The target was the UPF0438 protein YifE from Gallaecimonas.

Target sequence: MQTSFVSSKRFFDQKHFPHGFARSGDFTRSEANLLEAHGQSLQALASGLLSPATAEEHQFLETCQGTRQPASALEKVWAKYQRILDNRKRVLTLCDDWASLRNAKARYDEPDDSSED

Starting minibinder: SLERKRERALRLTERLLPEIRDPEDRRDILALYRAARRDPEKAYIYVLKTNLSIWSYFSQNVPGYKRNPDVRELVRVLNEIRAEYHERAANQ

This is the structural model for those sequences.
Amino acid sequence: MQTSFVSSKRFFDQKHFPHGFARSGDFTRSEANLLEAHGQSLQALASGLLSPATAEEHQFLETCQGTRQPASALEKVWAKYQRILDNRKRVLTLCDDWASLRNAKARYDEPDDSSED
Amino acid sequence: SLERKRERALRLTERLLPEIRDPEDRRDILALYRAARRDPEKAYIYVLKTNLSIWSYFSQNVPGYKRNPDVRELVRVLNEIRAEYHERAANQ
Repeated sequence: MQTSFVSSKRFFDQKHFPHGFARSGDFTRSEANLLEAHGQSLQALASGLLSPATAEEHQFLETCQGTRQPASALEKVWAKYQRILDNRKRVLTLCDDWASLRNAKARYDEPDDSSED
Repeated sequence: SLERKRERALRLTERLLPEIRDPEDRRDILALYRAARRDPEKAYIYVLKTNLSIWSYFSQNVPGYKRNPDVRELVRVLNEIRAEYHERAANQ
């Protein structure tokens, strides 16, 4: 009986991938299928809510902790997913900072030279 | 025993099921719960899936779910069931 990375529901991330993983341009169909099939359990393990019970799950956690390089397809796709989320957070933070500066500038009634030409 | 722990998990499911407000989630969880009760040979996998579905629902839809004592106990029992199952498999 296969008990590693058991999930009960397909995994989605509507906030960052509103059209699914396969249609995002970031994942192959094979990668998207792995995320959809196992993402629930991967997230539960990575967050510490689910304790690892198999060697494969222990090895996965080591990659989350940075003590092992991702080796399996599942480990690689989860690492790729986290990398994309981290990159998107960094871009959003820069945009938020820029928006804050524009709003402060507008409060002083200065012309906004960055306004769309 | 593993059987006793599985029964405890199913009783926790019965207590938590009314708090699952989404009709589709509730229907799916109930189906897994019934499968766990009907099929003793596959009860482990159905209990595992039932618990994961409840946890997933609460983590996504119920603010403060970590303070719910039944949810906390469900996770504890789930991890105990997984550990015992894996231990038995390793000794075979």

All structures and binding outcomes here were computed, and none was measured in an experiment.

The first candidate was K49H, in helix 3 of the binder. K49 lay against target V6 and S8, and its backbone hydrogen-bonded to S8. The predicted effect on binding was strongly unfavorable. No reliable complex emerged, perhaps because a short, rigid ring could not follow the target chain as a flexible lysine did.

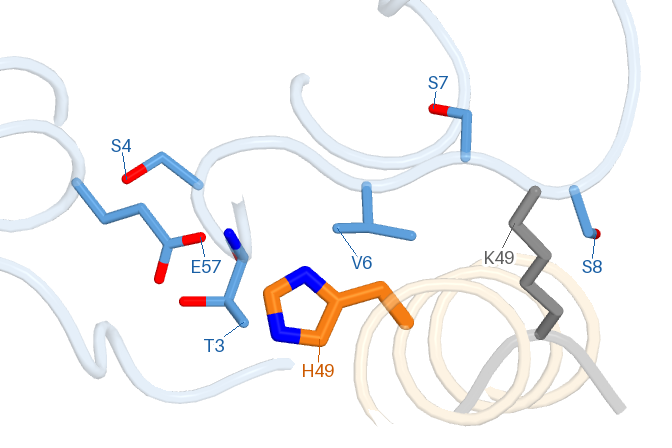
K49H overlaid on the earlier pose near target V6, S7 and S8, with the old side chain gray, the new one orange and target residues blue. Here and below, any dashes link polar atoms that lie close in one sampled model; a bond that most other predictions lack is treated as absent in the text.

R82Y/Y85V altered helix 4. R82 touched target L50 and A53, hydrogen-bonded to the S51 backbone and formed a salt bridge with E57, while Y85 rested on target T3. Carrying both substitutions, the binder was predicted to bind far worse than the current lead, still the starting design. Its placement became uncertain. Tyrosine lacks arginine's charge and valine lacks tyrosine's reach, so either could have contributed.

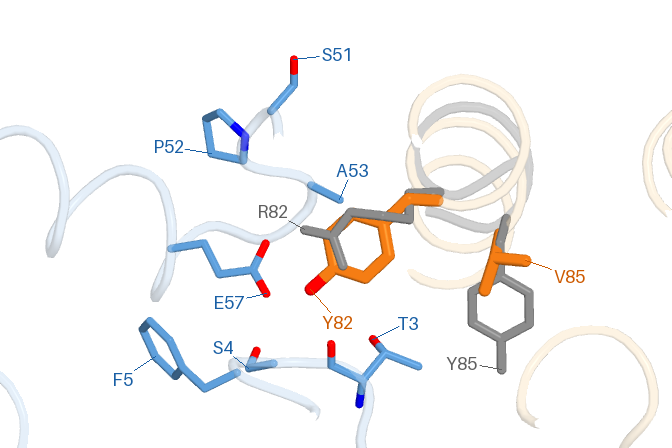
R82Y/Y85V overlaid on the earlier pose, with target T3, S51, A53 and E57.

I45F/L52S replaced two helix 3 residues that contacted target V6 and L50, respectively. The pair greatly reduced predicted binding and left no dependable model of the complex. Crowding at 45 or lost hydrophobic surface at 52 might have been responsible.

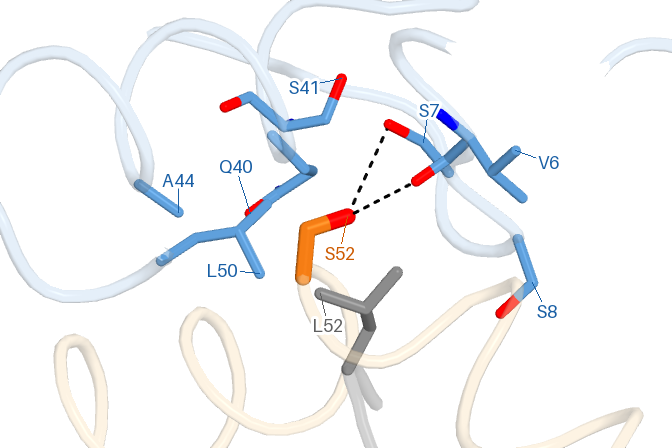
The L52S site, with target V6, Q40, A44 and L50.

L52Y/R82I changed two residues that both lay against target L50, with R82 also bonding to target S51 and E57. If these substitutions were made, binding would probably be severely compromised. Again the pose was unresolved. Isoleucine cannot supply arginine's polar bonds, and tyrosine may have been too bulky at 52.

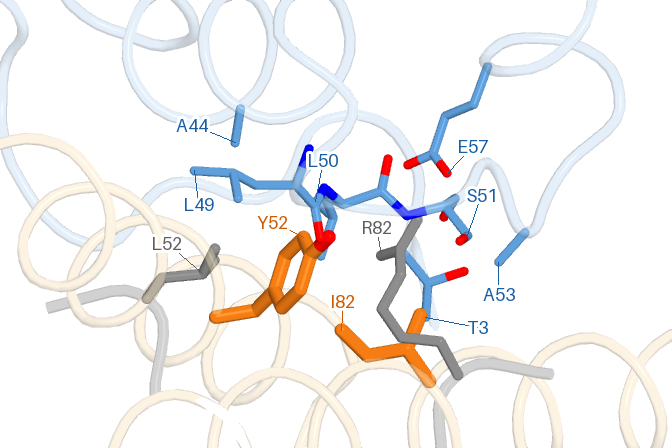
L52Y/R82I overlaid on the earlier pose, with target L50, S51 and E57.

In I45V/N79H, the original isoleucine touched target V6, while the asparagine, in helix 4, hydrogen-bonded to the backbone of target L49 and S51 and contacted L50 and S51. This candidate was predicted to be a much weaker binder, and it could not be placed with confidence. Histidine may have failed to match the amide's bonding geometry, though the shorter valine could also have mattered.

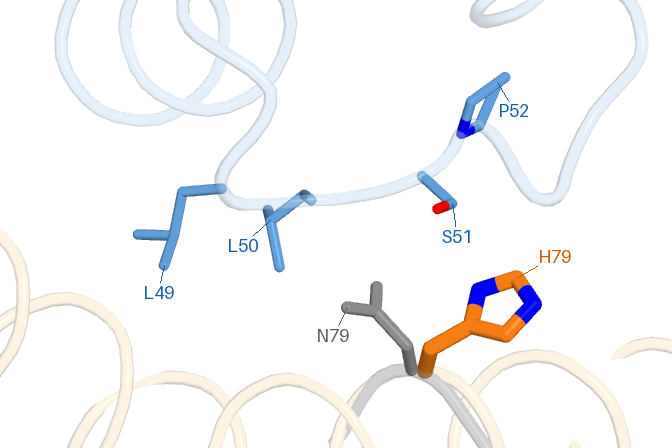
The N79H site beside target L49, L50 and S51.

L32Y/A89K changed positions in helices 2 and 4 that had no consistent contact with the target. Engineered into the current lead, the pair greatly tightened predicted binding and was carried forward. Y32 lay against target S8 and hydrogen-bonded to its backbone, whereas K89 only grazed target T3. Binder K49 gained a bond to the target S7 backbone, although I45, W55 and N79 lost packing against target V6, A44 and S51, respectively. Tyrosine's reach and hydroxyl plausibly suited the exposed loop backbone, but neither substitution was tested alone.

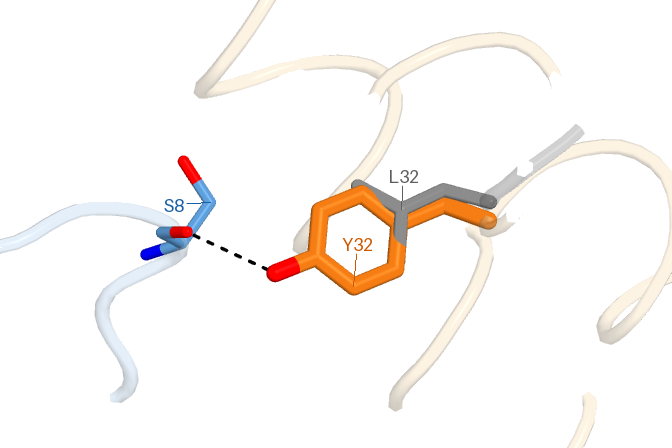
The L32Y site beside target S8.

Next came N79Q/K89Q, replacing the asparagine that held the backbone of target L49 and S51 and the lysine that skimmed target T3. The computed verdict was strongly unfavorable. Q79 touched and hydrogen-bonded to target S51 but lost both backbone bonds, and Q89 made no lasting contact. One extra methylene may have pushed the amide out of register, though the change at 89 could have shared the blame.

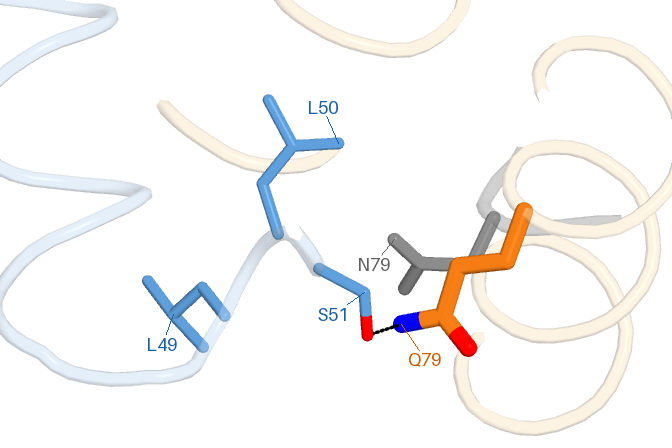
The N79Q site with target L49, L50 and S51.

S53L/V75A replaced a helix 3 serine hydrogen-bonded to target S8 and a helix 4 valine resting on target L49. With these changes, the binder was expected to bind worse than the current lead. L53 contacted target S8 and K9, bonding to S8 through its own backbone, while A75 hardly reached target L49. Binder K49, L52 and W55 gained contacts, but the bonds from Y32 and K49 to the target backbone disappeared, as did Y44's contact with target T3. The new packing apparently did not repay those losses.

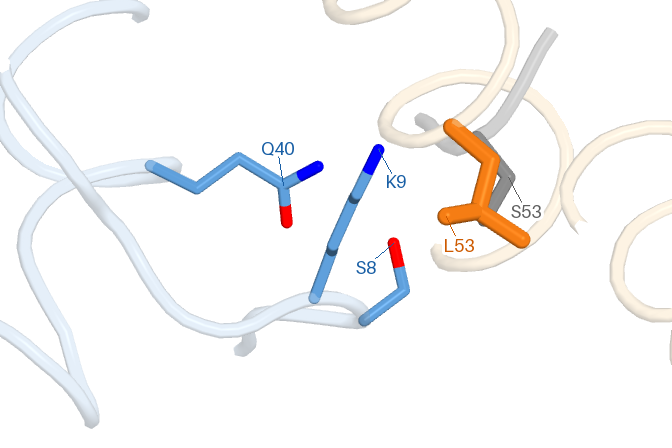
The S53L site with target S8, K9 and Q40.

N51L changed a helix 3 residue with no regular target contact. It did essentially nothing to predicted binding and was not kept. The leucine did not engage the target either, which probably explained the indifference.

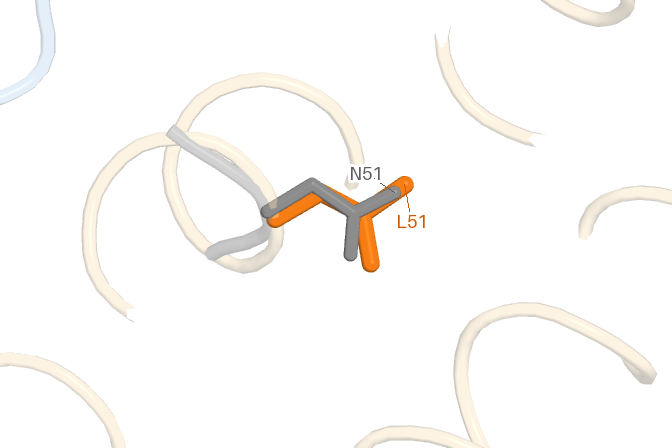
The N51L site, with no target residue close enough to draw.

N51L/V71I combined that substitution with one at a helix 4 position also lacking steady target contact. With both made, binding would probably be improved, and this candidate became the current lead. Neither new side chain engaged the target, so the contacts did not explain the gain. Since N51L alone had been neutral, V71I or the combination was implicated, possibly through better packing within the binder.

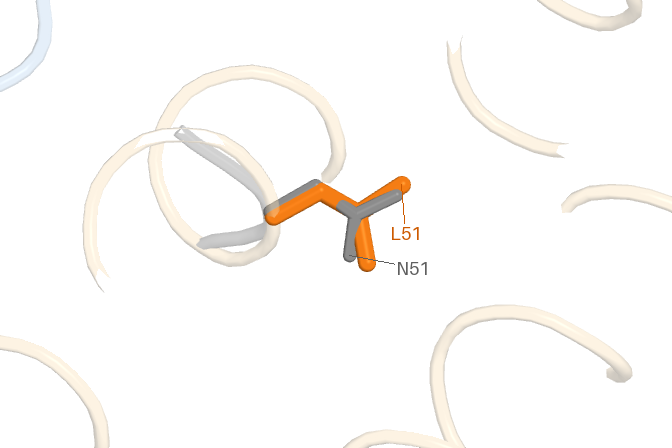
N51L in the N51L/V71I candidate, with no target residue within drawing range.

Y32K/V75K replaced the tyrosine bonded to the target S8 backbone and the valine against target L49. This variant of the current lead was modelled as a far weaker binder. K32 merely brushed target S8, while K75 still contacted target L49. Binder I45 lost touch with target T3, and K49 lost its bond to target S7. Removing the hydroxyl and placing a charge beside a leucine were both plausible costs.

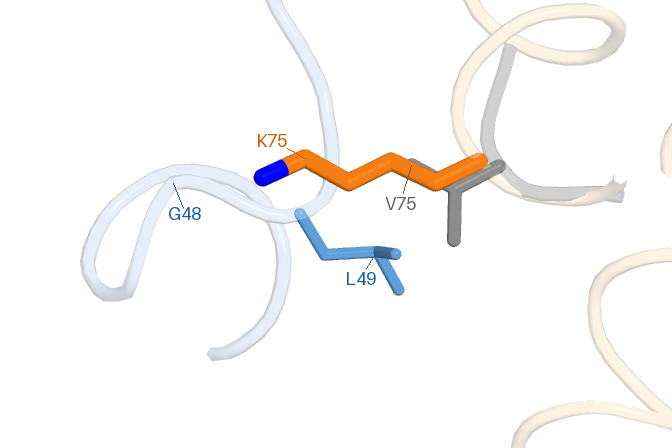
The V75K site beside target G48 and L49.

I45M/Y85H addressed the target's N-terminus, where binder I45 then touched M1, T3 and V6, and binder Y85 touched T3. The substitutions sharply loosened predicted binding. M45 kept only target V6, H85 had no stable contact, and binder K49's bond to target S7 vanished. The original side chains probably gave this stretch a better-shaped surface to lie on.

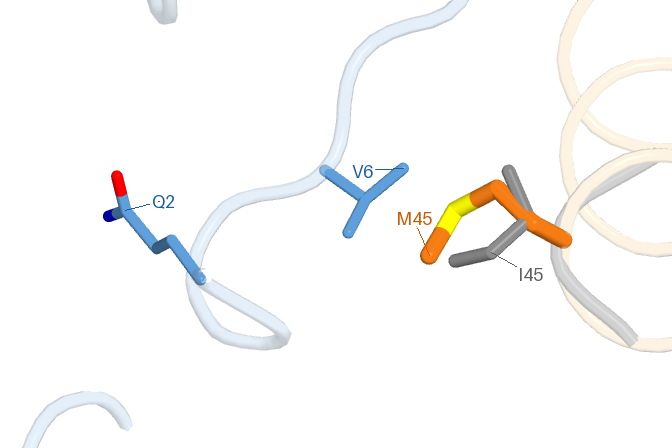
I45M near target Q2 and V6, with the old binder overlaid on the new pose.

R6Y lay in helix 1, where the arginine had no persistent target contact. The prediction was favorable, and the substitution joined the current lead. The tyrosine also stayed clear of the target, so any benefit was presumably indirect, and the contacts offered no explanation.

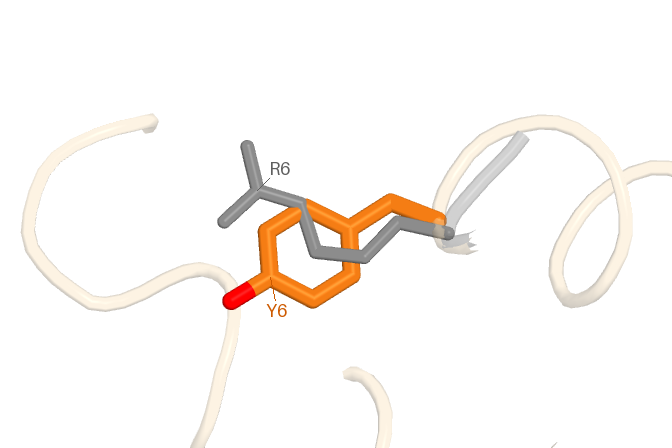
The R6Y site, with no target residue near enough to show.

Y85V, now on its own, replaced the ring resting on target T3. Carrying it, the binder was predicted to bind far worse than the current lead. V85 no longer held any target residue. Together with the lost contact of H85, this suggested that the position needed a large side chain to reach target T3.

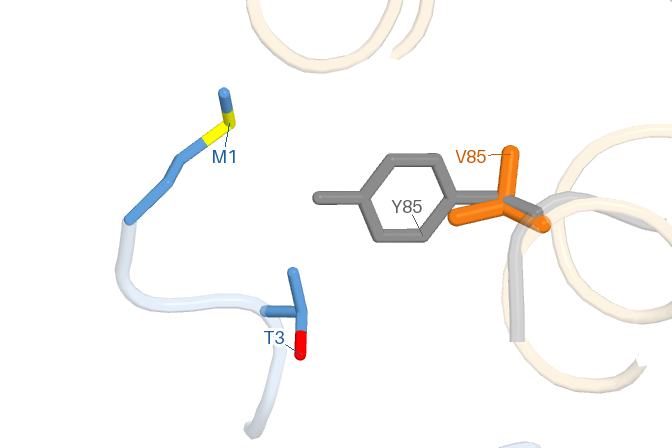
The Y85V site with target M1 and T3.

E41R reversed the charge of a binder loop residue that only just touched target M1. It left predicted binding about the same and was not adopted. R41 was equally marginal against target M1, and binder K49 lost its packing on target V6. Charge seemed to matter little at this edge of the interface.

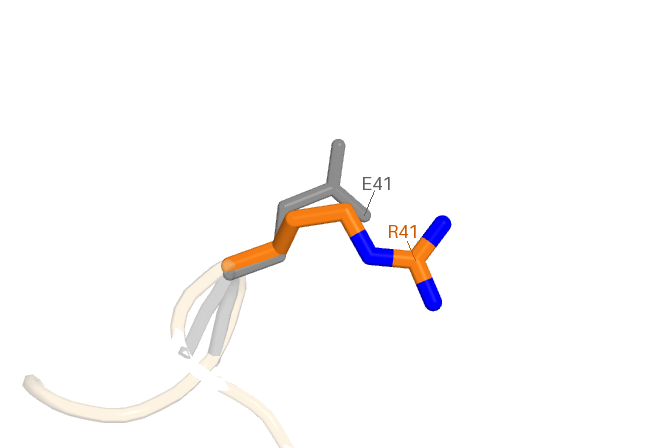
The E41R site, with no target residue close enough to appear.

E41Y/L52A changed that loop residue along with L52, which by then lightly touched target V6, S7, S8 and Q40. If both were made, binding would probably be badly compromised. Y41 had no steady contact, and A52 only grazed target S8 and Q40. Every candidate replacing L52 had fared poorly, hinting that leucine filled a useful space, although each had carried a second substitution.

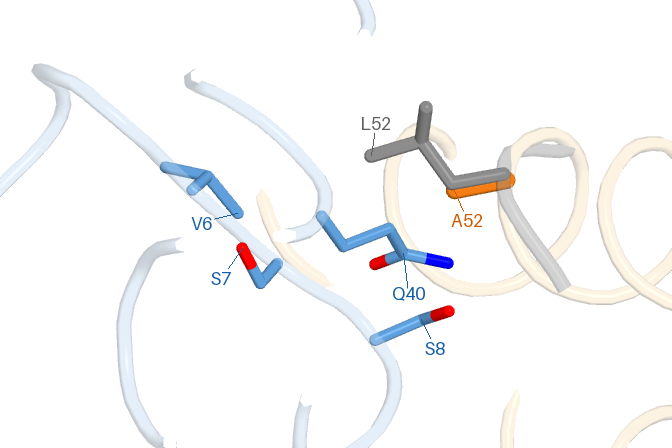
The L52A site with target V6, S7, S8 and Q40.

L48I/N79D replaced a helix 3 leucine against target V6 and the asparagine bonded to the backbone of target L49 and S51. The result was a weaker predicted binder. I48 still touched target V6, while D79 bonded to target S51, including its backbone, but not to L49. Aspartate cannot donate a hydrogen bond as asparagine does, which was a likely cause, though L48I was not excluded.

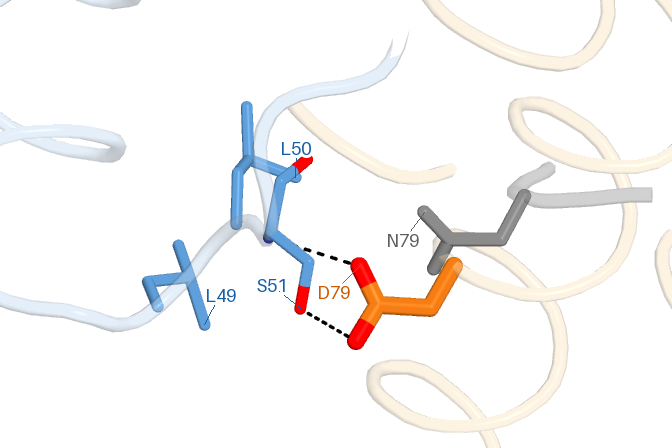
The N79D site with target L49, L50 and S51.

R82S shortened the arginine that touched target L50 and A53, bonded to the S51 backbone and paired with E57. Introduced into the current lead, it loosened predicted binding. S82 retained just a faint contact with target A53, and binder H86 exchanged packing on target T3 for a hydrogen bond to it. Like tyrosine and isoleucine earlier, serine lacked the long, charged side chain that this site appeared to favor.

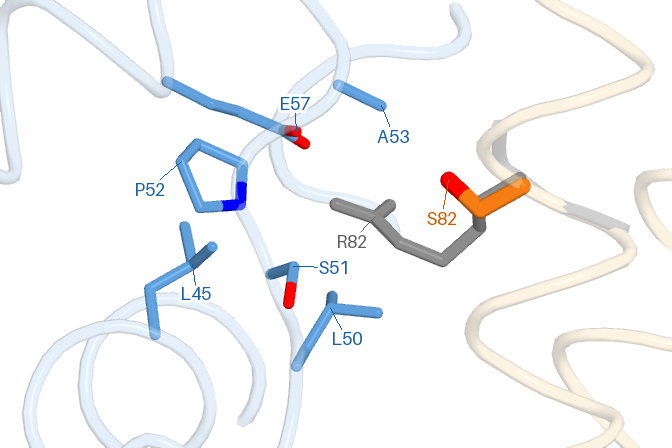
The R82S site with target L50, S51, A53 and E57.

The best design overall carried R6Y/L32Y/N51L/V71I/A89K. It had a confidently modelled interface and was predicted to bind far better than the starting design.

Final sequence: SLERKYERALRLTERLLPEIRDPEDRRDILAYYRAARRDPEKAYIYVLKTLLSIWSYFSQNVPGYKRNPDIRELVRVLNEIRAEYHERKANQ

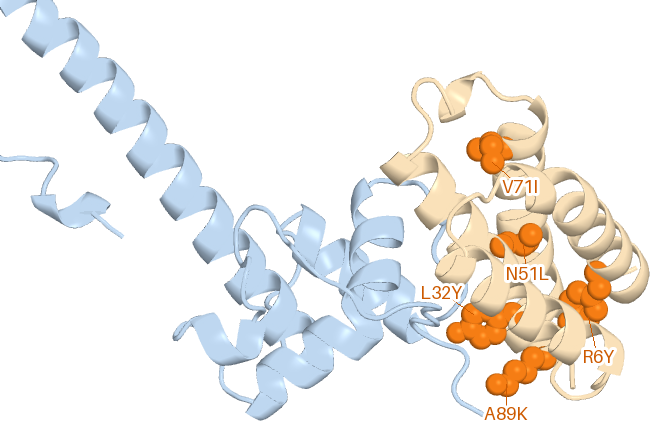
The final complex, with the target pale blue, the binder pale orange and side chains differing from the start as orange spheres.

The predictions favored a binder that held two loop stretches of the target. Along target M1 to K9, they favored the large Y85 against T3, aliphatic I45 and L48 against V6, and a long, flexible K49 reaching the S7 backbone. Hydroxyl-bearing Y32 and S53 bonded to target S8. Binder Y44 on target T3 and D25 paired with target K9 also contributed contacts, but were never varied.

Along target L49 to E57, the models favored hydrophobic cover for L49 and L50, supplied by binder W55, V75 and L78, with H86 against target A53 and T54. They preferred asparagine at 79 for its bonds to the target backbone, and arginine at 82 for combining packing, a backbone bond and the salt bridge to target E57.

The clearest predicted liabilities, each shown by a single substitution, were histidine at 49, serine at 82 and valine at 85. Paired substitutions argued less directly against replacing I45, L52 or N79, removing the hydroxyls at 32 and 53, or making 75 smaller or charged. Positions away from the interface, such as 6 and 71, offered room for predicted gains that target contacts alone would not have revealed.